# Fitting a minibinder to the TssJ lipoprotein

Covering an exposed β-strand is a chemical balancing act. The backbone needs hydrogen-bond partners, the greasy side chains need shelter, and nearby charges are costly to bury without compensation. Our target, the type VI secretion system lipoprotein TssJ from *Piscirickettsia salmonis*, poses this problem along its strand carrying Tyr58, Ile59, Phe60 and Glu61.

Every structure and outcome here is computed rather than measured, with effects drawn from comparing predicted interfaces.

Target sequence: MHLNVSATDHLNPDINRHPSPVVMYLYTMKQRELFDLANFKSLTNPSKTLDDSLVKSYIFEIYPGQAKALSLPLTKTENYIGIFAAYRKLPSENWKKVIDISTHPSSVTLTIKLDSNTMHINQ

Starting binder: QPKFFTEKEAVKIILKRLKDNGKDVSEKKVKKAVKKVARDGLVSESMVEAITLIFLNGNENTPLIKLRQ

In silico complex, binder last:
């Protein structure tokens, strides 16, 4: 899997509106249902919350204005990617994303764009 | 709370939070995690929290990836 990650210069502003880094969580999973039902706090413990659905977990730190491409390994058992970022002002809805990769060819490419308080993903 | 901590400060805060929550983790393991994520000798508040949660939940082998530019 190829990731293209970029962040706005105004990423994750603090109370004084200064940009700050954000931690992004990326989980590879066999099934999506436990991730879909989970709240933010429970997803900080992915092995307990996702149980046997969890295959791999990654934690990224992303700085304001940062852009990077990287590759992560995928196996045949990984059917879904779950992604969320720990923004200071977490939105009440759409704070996590799920991508179905079960029908991907030989590789998948995700474009992850981190805005001030929201994350956008294109496949 | 400061936005950033030195590596030494981050280790102290993480160990204290772990101990306050009944978790006895070796200082060596915490130092290794902090060193891995430090940028110019500094660790963000968000990463201090993430490392604390990794150890609290027994997920010590989670890859921590900084995207350096």
């Amino acid at each position: 899997m190829h990731l293209n990650v970029s962040a706005t210069d105004h990423l994750n502003p603090d109370i004084n509106r200064h940009p700050s880094p954000v931690v992004m969580y990326l989980y590879t999973m066999k099934q999506r249902e436990l991730f879909d039902l989970a709240n933010f706090k429970s997803l900080t413990n992915p092995s307990k919350t996702l149980d046997d659905s969890l295959v791999k977990s990654y934690i990224f730190e992303i700085y304001p204005g940062q852009a990077k491409a990287l590759s992560l390994p995928l196996t045949k058992t990984e059917n879904y990617i779950g992604i969320f970022a720990a923004y200071r002002k977490l939105p009440s809805e759409n704070w996590k994303k799920v991508i179905d990769i079960s029908t991907h060819p030989s590789s998948v490419t995700l474009t992850i764009k981190l805005d001030s308080n929201t994350m956008h993903i294109n496949q | 709370q400061p936005k950033f901590f030195t590596e030494k400060e981050a280790v102290k805060i993480i160990l204290k939070r772990l101990k306050d929550n009944g978790k006895d983790v070796s200082e060596k393991k915490v130092k290794k995690a902090v060193k891995k994520v430090a940028r110019d000798g500094l660790v963000s508040e968000s990463m201090v929290e993430a490392i604390t949660l990794i150890f609290l939940n027994g997920n010590e082998n989670t890859p921590l990836i900084k995207l350096r530019q």

The 69-residue binder lays its third helix against the target and runs its C-terminal loop along that strand. Each step modifies the working design, the best so far. Residues are the binder's unless labelled as the target's.

## Step 1: R39Q and L64Q

The R39Q/L64Q variant is predicted to reduce affinity sharply and is dropped. Both positions sit in loops, where Arg39 rests on target Tyr63 and Leu64 on target Ile59. Glutamine is shorter than the first and more polar than the second. The variant has no reliable placement, so neither can be singled out.

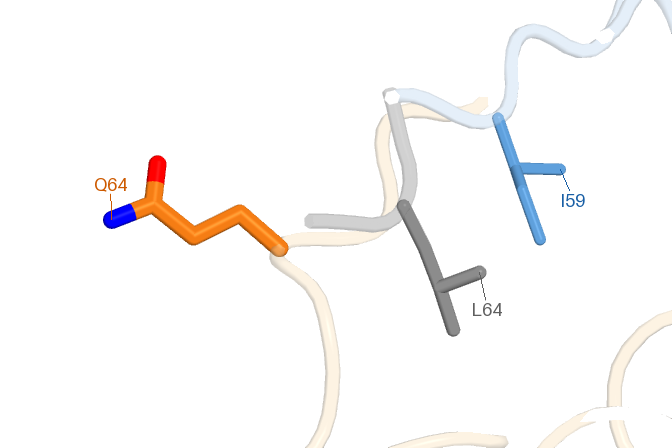
L64Q overlaid on the earlier design's pose near target Ile59, with the old side chain gray, the new one orange and target residues blue. Throughout, dashed lines are the polar contacts of just the one model drawn; the text counts only contacts that most of the models share.

## Step 2: S44M and T62S

The predicted binding call for S44M with T62S is a large loss, and the working design stands. Ser44, on the second strand, hydrogen-bonds to target Glu61, which methionine's side chain cannot do. Loop residue Thr62 lies against target Ser57 and Ile59, and serine has one methyl less to offer. The resulting complex is too uncertain to interpret.

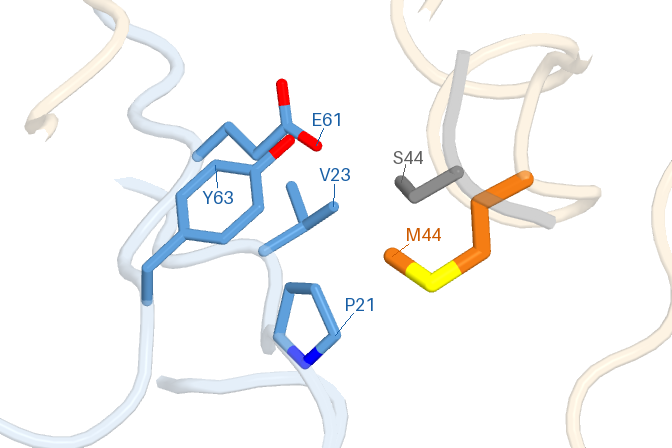
S44M with target Pro21, Val23, Glu61 and Tyr63.

## Step 3: A50W

With A50W, the working design is expected to remain the better binder by far. Ala50, in the third helix, sits against target Val23. The variant finds no dependable binding position, plausibly because an indole cannot fit where a methyl did.

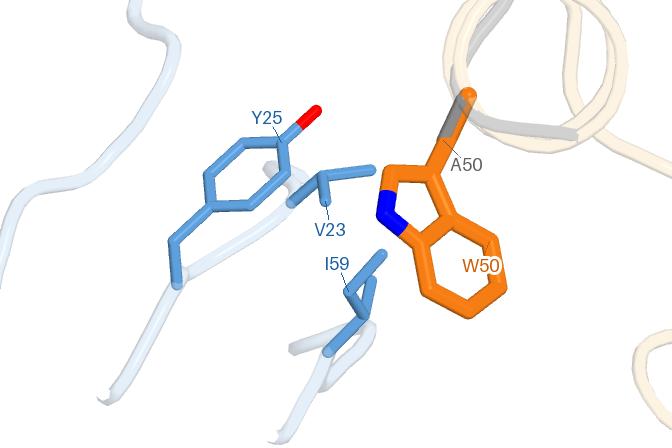
A50W overlaid on the earlier pose, near target Val23, Tyr25 and Ile59.

## Step 4: K3N and L53S

K3N with L53S is predicted to be roughly affinity-neutral and is not kept. Near the N-terminus, Lys3 forms a salt bridge with target Asp14 and hydrogen-bonds to the backbone of target Pro19. Asn3 instead hydrogen-bonds to target Asp14 and Arg88. In the helix, Ser53 gives up leucine's contact with target Thr44. Either both changes are mild or they offset each other.

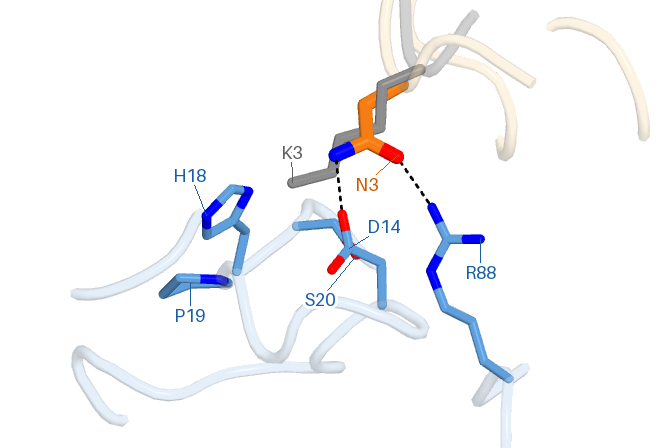
K3N with target Asp14, Pro19, Arg88 and neighbors.

## Step 5: T52F

The computed binding call for T52F is a gain, and it joins the working design. Neither threonine nor phenylalanine at this third-helix position keeps a contact with the target, so the interface offers no explanation. The ring might improve the binder's own packing.

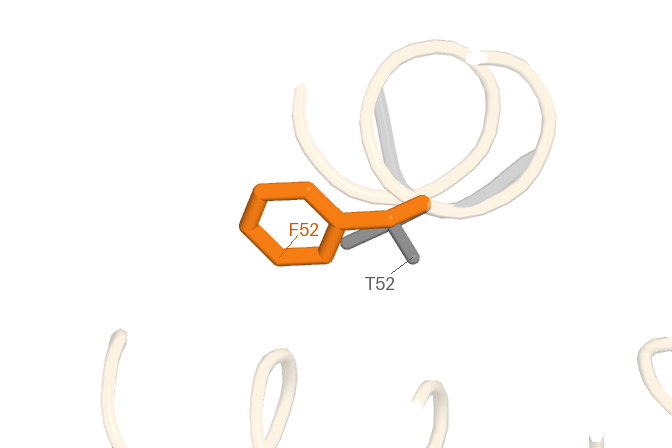
T52F, with no target residue close enough to draw.

## Step 6: E45Y

Against E45Y, the working design is predicted to stay the better binder. Glu45, early in the third helix, forms a salt bridge with target Arg88, whereas tyrosine only grazes it. Losing the complementary charge is the likely cost.

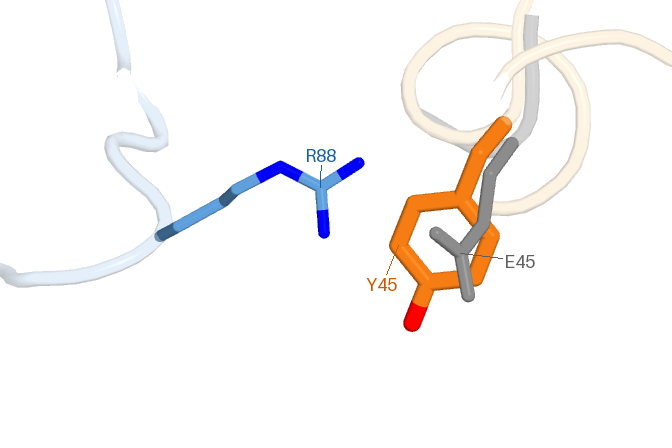
E45Y beside target Arg88.

## Step 7: K3H and N59D

K3H with N59D is modelled as affinity-enhancing, and both are carried forward. By now Lys3 only brushes target Arg88, as does His3. In the loop after the helix, Asn59 hydrogen-bonds to target Asn45 and Ser47. Asp59 keeps the target Ser47 bond, a natural job for a carboxylate, while Asn57 picks up target Asn45. Leu67 loses its packing against target Gln66. The credit cannot be divided.

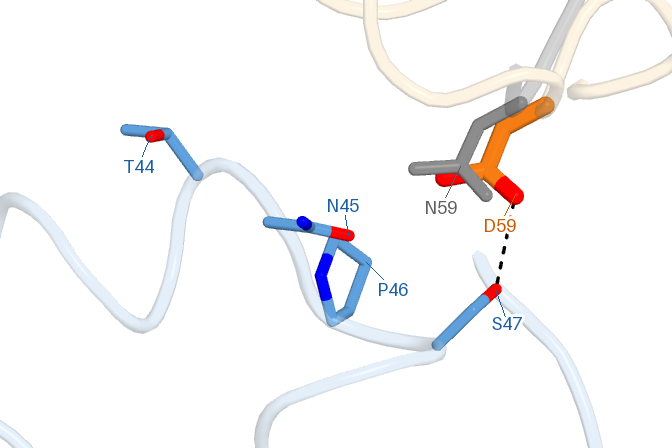
N59D with target Thr44, Asn45, Pro46 and Ser47.

## Step 8: T62V and I65K

The predicted call for T62V with I65K is a heavy loss, so neither is kept. Thr62 contacts target Ser57 and Ile59, and valine preserves its shape without the hydroxyl. Further along the loop, Ile65 pairs its backbone with target Ile59 and Glu61 and leans on target Phe60. Lysine may suit that greasy spot poorly, but no trustworthy complex emerges to show it.

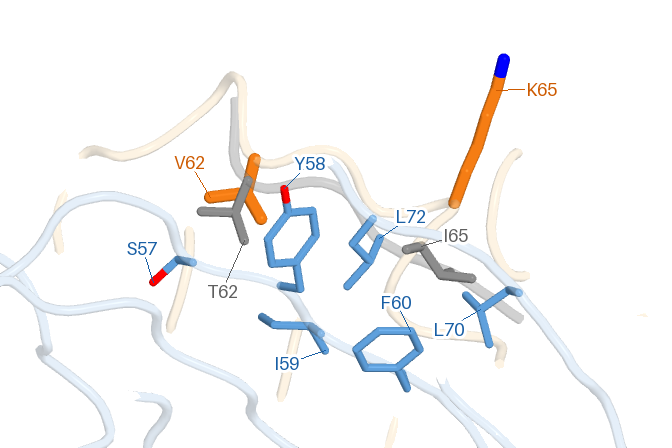
I65K and T62V overlaid on the earlier pose, near target Ser57, Tyr58, Ile59 and Phe60.

## Step 9: R39L and S46Y

Given R39L and S46Y, the working design is expected to remain much the better binder. Leu39 loses arginine's contact with target Tyr63. In the helix, Ser46 only skims the target, while Tyr46 presses on target Pro21 and hydrogen-bonds to target Arg88. Leu67 gains target Ile62, but Phe4 leaves target Pro21 and Ala50 leaves target Val23. The new contacts may come at the expense of better ones.

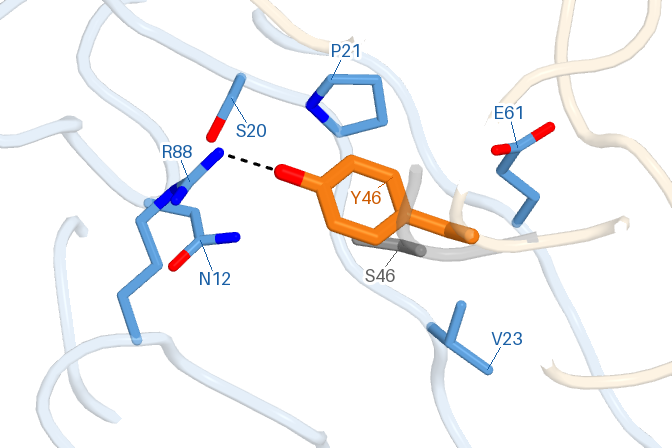
S46Y with target Pro21, Val23, Arg88 and neighbors.

## Step 10: M47N and L64W

M47N with L64W is predicted to reduce affinity greatly and is discarded. Helix residue Met47 lies against target Glu61, and Leu64 against target Ile59. One becomes shorter and polar, the other much bulkier. Either could spoil the fit, and the variant's placement is unresolved.

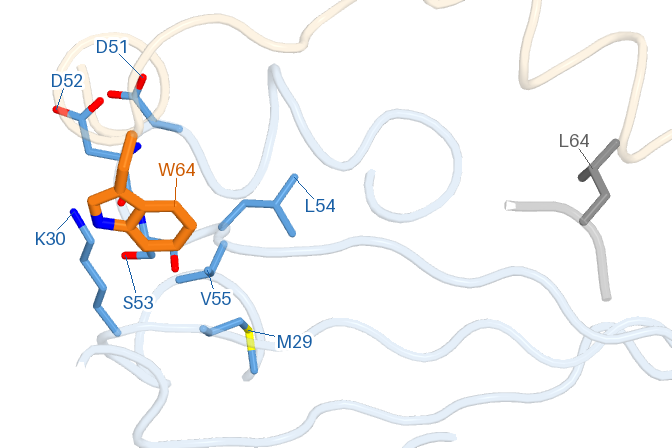
L64W overlaid on the earlier pose, near target Met29, Lys30 and Asp51 through Val55.

## Step 11: P63E and L67I

The computed call for P63E with L67I is a gain, and both enter the working design. Glu63 keeps proline's contact with target Tyr58 and backbone bond to target Ile59, adding another to target Ser57. Unlike proline, it has a backbone NH to donate, which may help the loop pair with the strand. Ile67 retains target Lys68 and Leu70, trading target Val5 and Gln66 for Phe60.

Elsewhere, Met47 and Ile54 gain packing on target Ile59, and Asp59 on target Pro46. Ala50 slips off target Val23, and hydrogen bonds from Asn57 to target Asn45 and from Ile65 to target Glu61 lapse. Neither substitution can claim the gain alone.

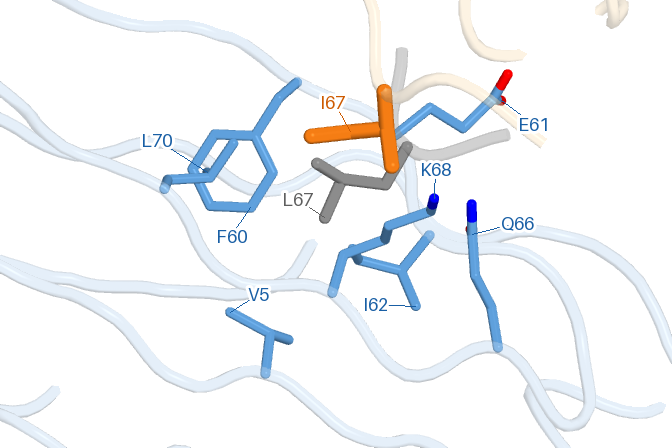
L67I with target Phe60, Lys68, Leu70 and neighbors.

## Step 12: R39E and M47Y

Faced with R39E and M47Y, the working design is predicted to stay far ahead. Glu39 hardly reaches target Tyr63, on which arginine rested. Met47 spans target Val23, Ile59 and Glu61, but Tyr47 keeps only the last and shifts to target Phe60. Thr62 also loses a hydrogen bond to target Ser57. A rigid ring may follow this surface less well than methionine, though the charge reversal could matter too.

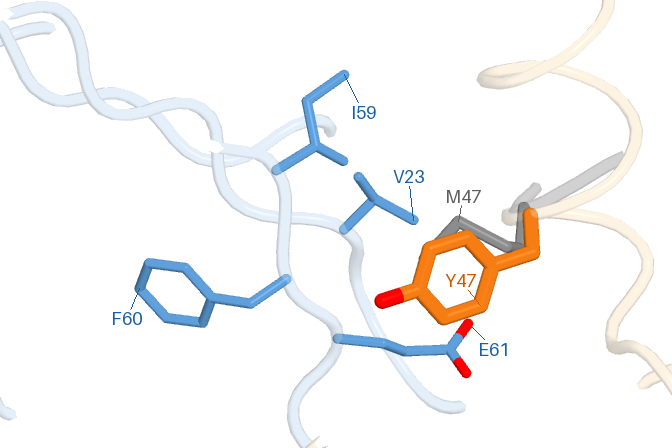
M47Y with target Val23, Ile59, Phe60 and Glu61.

## Step 13: S44K

S44K is modelled as strongly affinity-reducing and is rejected. Lysine could in principle replace serine's hydrogen bond to target Glu61 with a salt bridge, yet no convincing complex forms. Together with step 2, this suggests there is little room for a long side chain.

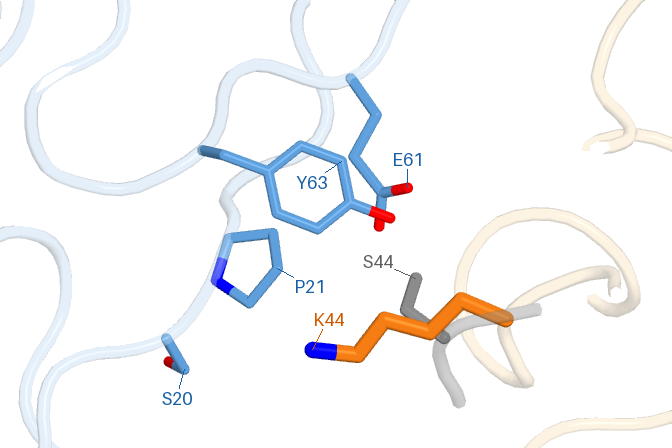
S44K with target Ser20, Pro21, Glu61 and Tyr63.

## Step 14: N57Q and E63R

The predicted call for N57Q with E63R is a large loss, leaving the working design unchanged. Asn57, at the helix end, hydrogen-bonds to the backbone of target Thr44 and touches target Asn45, so glutamine may overreach. Arginine reverses the charge of Glu63, which lies on target Tyr58 near target Lys56. Without a credible bound structure, both explanations remain guesses.

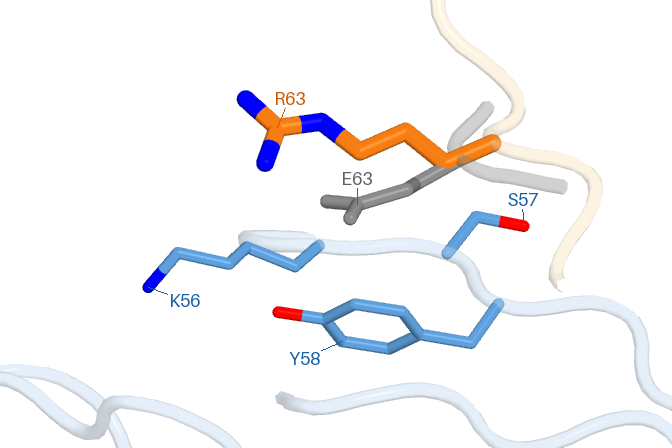
E63R with target Lys56, Ser57 and Tyr58.

## Step 15: M47L and I67W

With M47L and I67W, the working design is expected to be about matched, and it stays. Leu47 holds target Val23 and Glu61 but loses target Ile59. Trp67 leaves target Phe60, Lys68 and Leu70 for target Tyr63 and Gln66, while Arg68 loses its backbone bond to target Lys68. The tail seems able to settle in more than one way.

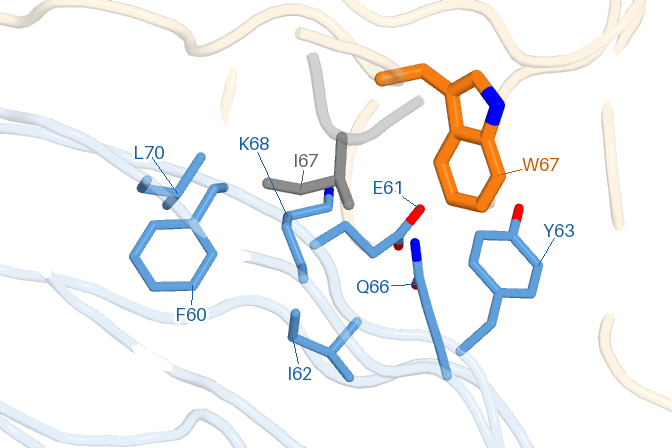
I67W with target Phe60, Tyr63, Gln66, Lys68, Leu70 and neighbors.

## Step 16: T62V

T62V alone is predicted to be about affinity-neutral and is not adopted. Valine keeps threonine's packing on target Ser57 and Ile59 but loses the hydrogen bond to the former. Asn61 adds a backbone bond to target Ser57, perhaps compensating, while Asp59 leaves target Pro46. This points to I65K as the likelier culprit in step 8, although the background has changed.

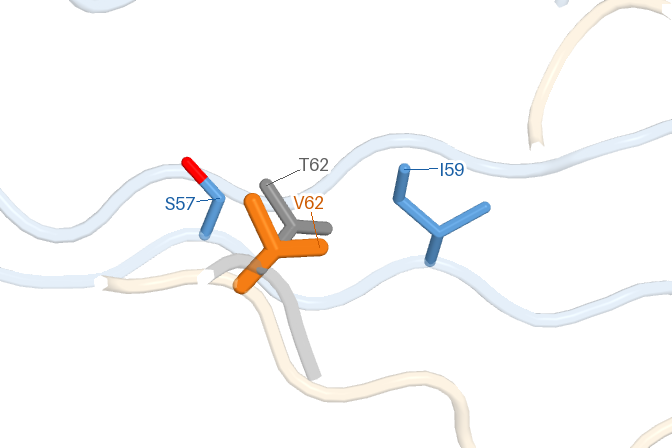
T62V with target Ser57 and Ile59.

## Step 17: R39L and E63L

The computed call for R39L with E63L is a large loss, so both are dropped. Leu39 still contacts target Tyr63, and Leu63 preserves the backbone pairing and the contact with target Tyr58. Ile67 gains target Gln66, while Thr62 and Arg68 lose their hydrogen bonds to target Ser57 and Lys68. These modest shifts hardly explain the drop, and the two missing charges may matter.

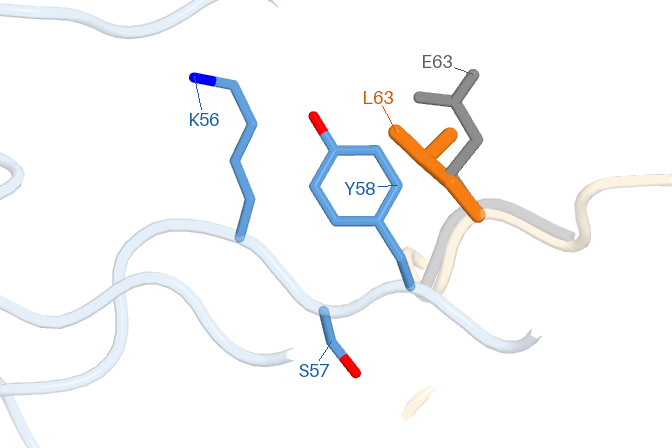
E63L with target Lys56, Ser57 and Tyr58.

## Step 18: F4R and M47S

Against F4R and M47S, the working design is predicted to remain the far better binder. Phe4, on the first strand, covers target Pro21 and Tyr63, and Met47 covers target Val23, Ile59 and Glu61. Both hydrophobic side chains become polar, which plausibly explains why the variant never settles reliably on the target.

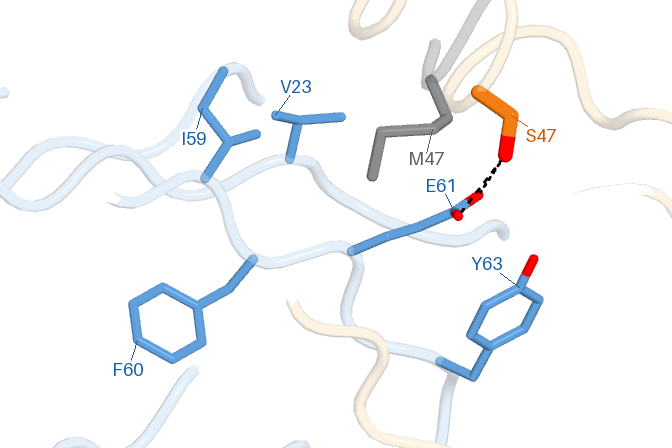
M47S with target Val23, Ile59, Phe60, Glu61 and Tyr63.

## What this target wants

The best design carries K3H, T52F, N59D, P63E and L67I. Its interface is confidently modelled, and it is predicted to bind far better than the starting design.

Final binder: QPHFFTEKEAVKIILKRLKDNGKDVSEKKVKKAVKKVARDGLVSESMVEAIFLIFLNGDENTELIKIRQ

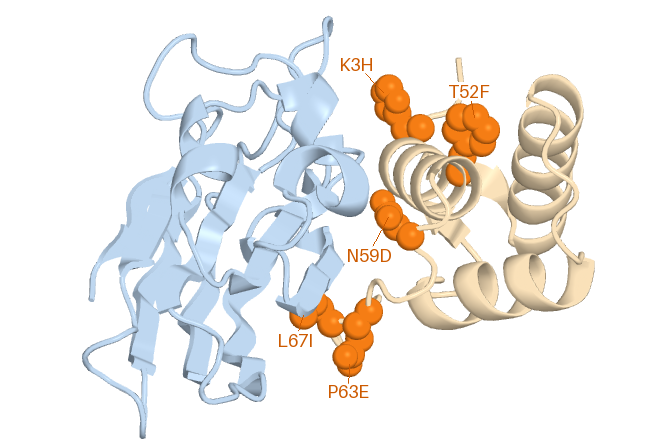
The final complex, with the target pale blue, the binder pale orange and changed side chains as orange spheres.

The predictions favor a loop that pairs its backbone with target Ser57 and Ile59 through positions 63 and 65, with Glu63 and a hydrophobic Ile65. Around target Ile59 they favor the moderate, largely nonpolar side chains of Met47, Ile54, Thr62 and Leu64, with valine tolerated at 62. Ile67 covers target Phe60 and Leu70, while Phe4 and Arg39 meet target Tyr63. Every variant replacing Arg39 fares much worse, though each carries a second substitution.

The favored polar contacts are short: Ser44 to target Glu61, Asn57 to the backbone of target Thr44, Asp59 to target Ser47 and, in the final model, His3 to target Asp14. Glutamate is preferred to tyrosine at 45, although its salt bridge is absent from that model. Phe52 helps without contacting the target.

The predictions argue most directly against a long side chain at 44 and tryptophan at 50. Paired substitutions also caution against polar residues at 4, 47, 64 and 65, and against large rings at 46, 47 and 64.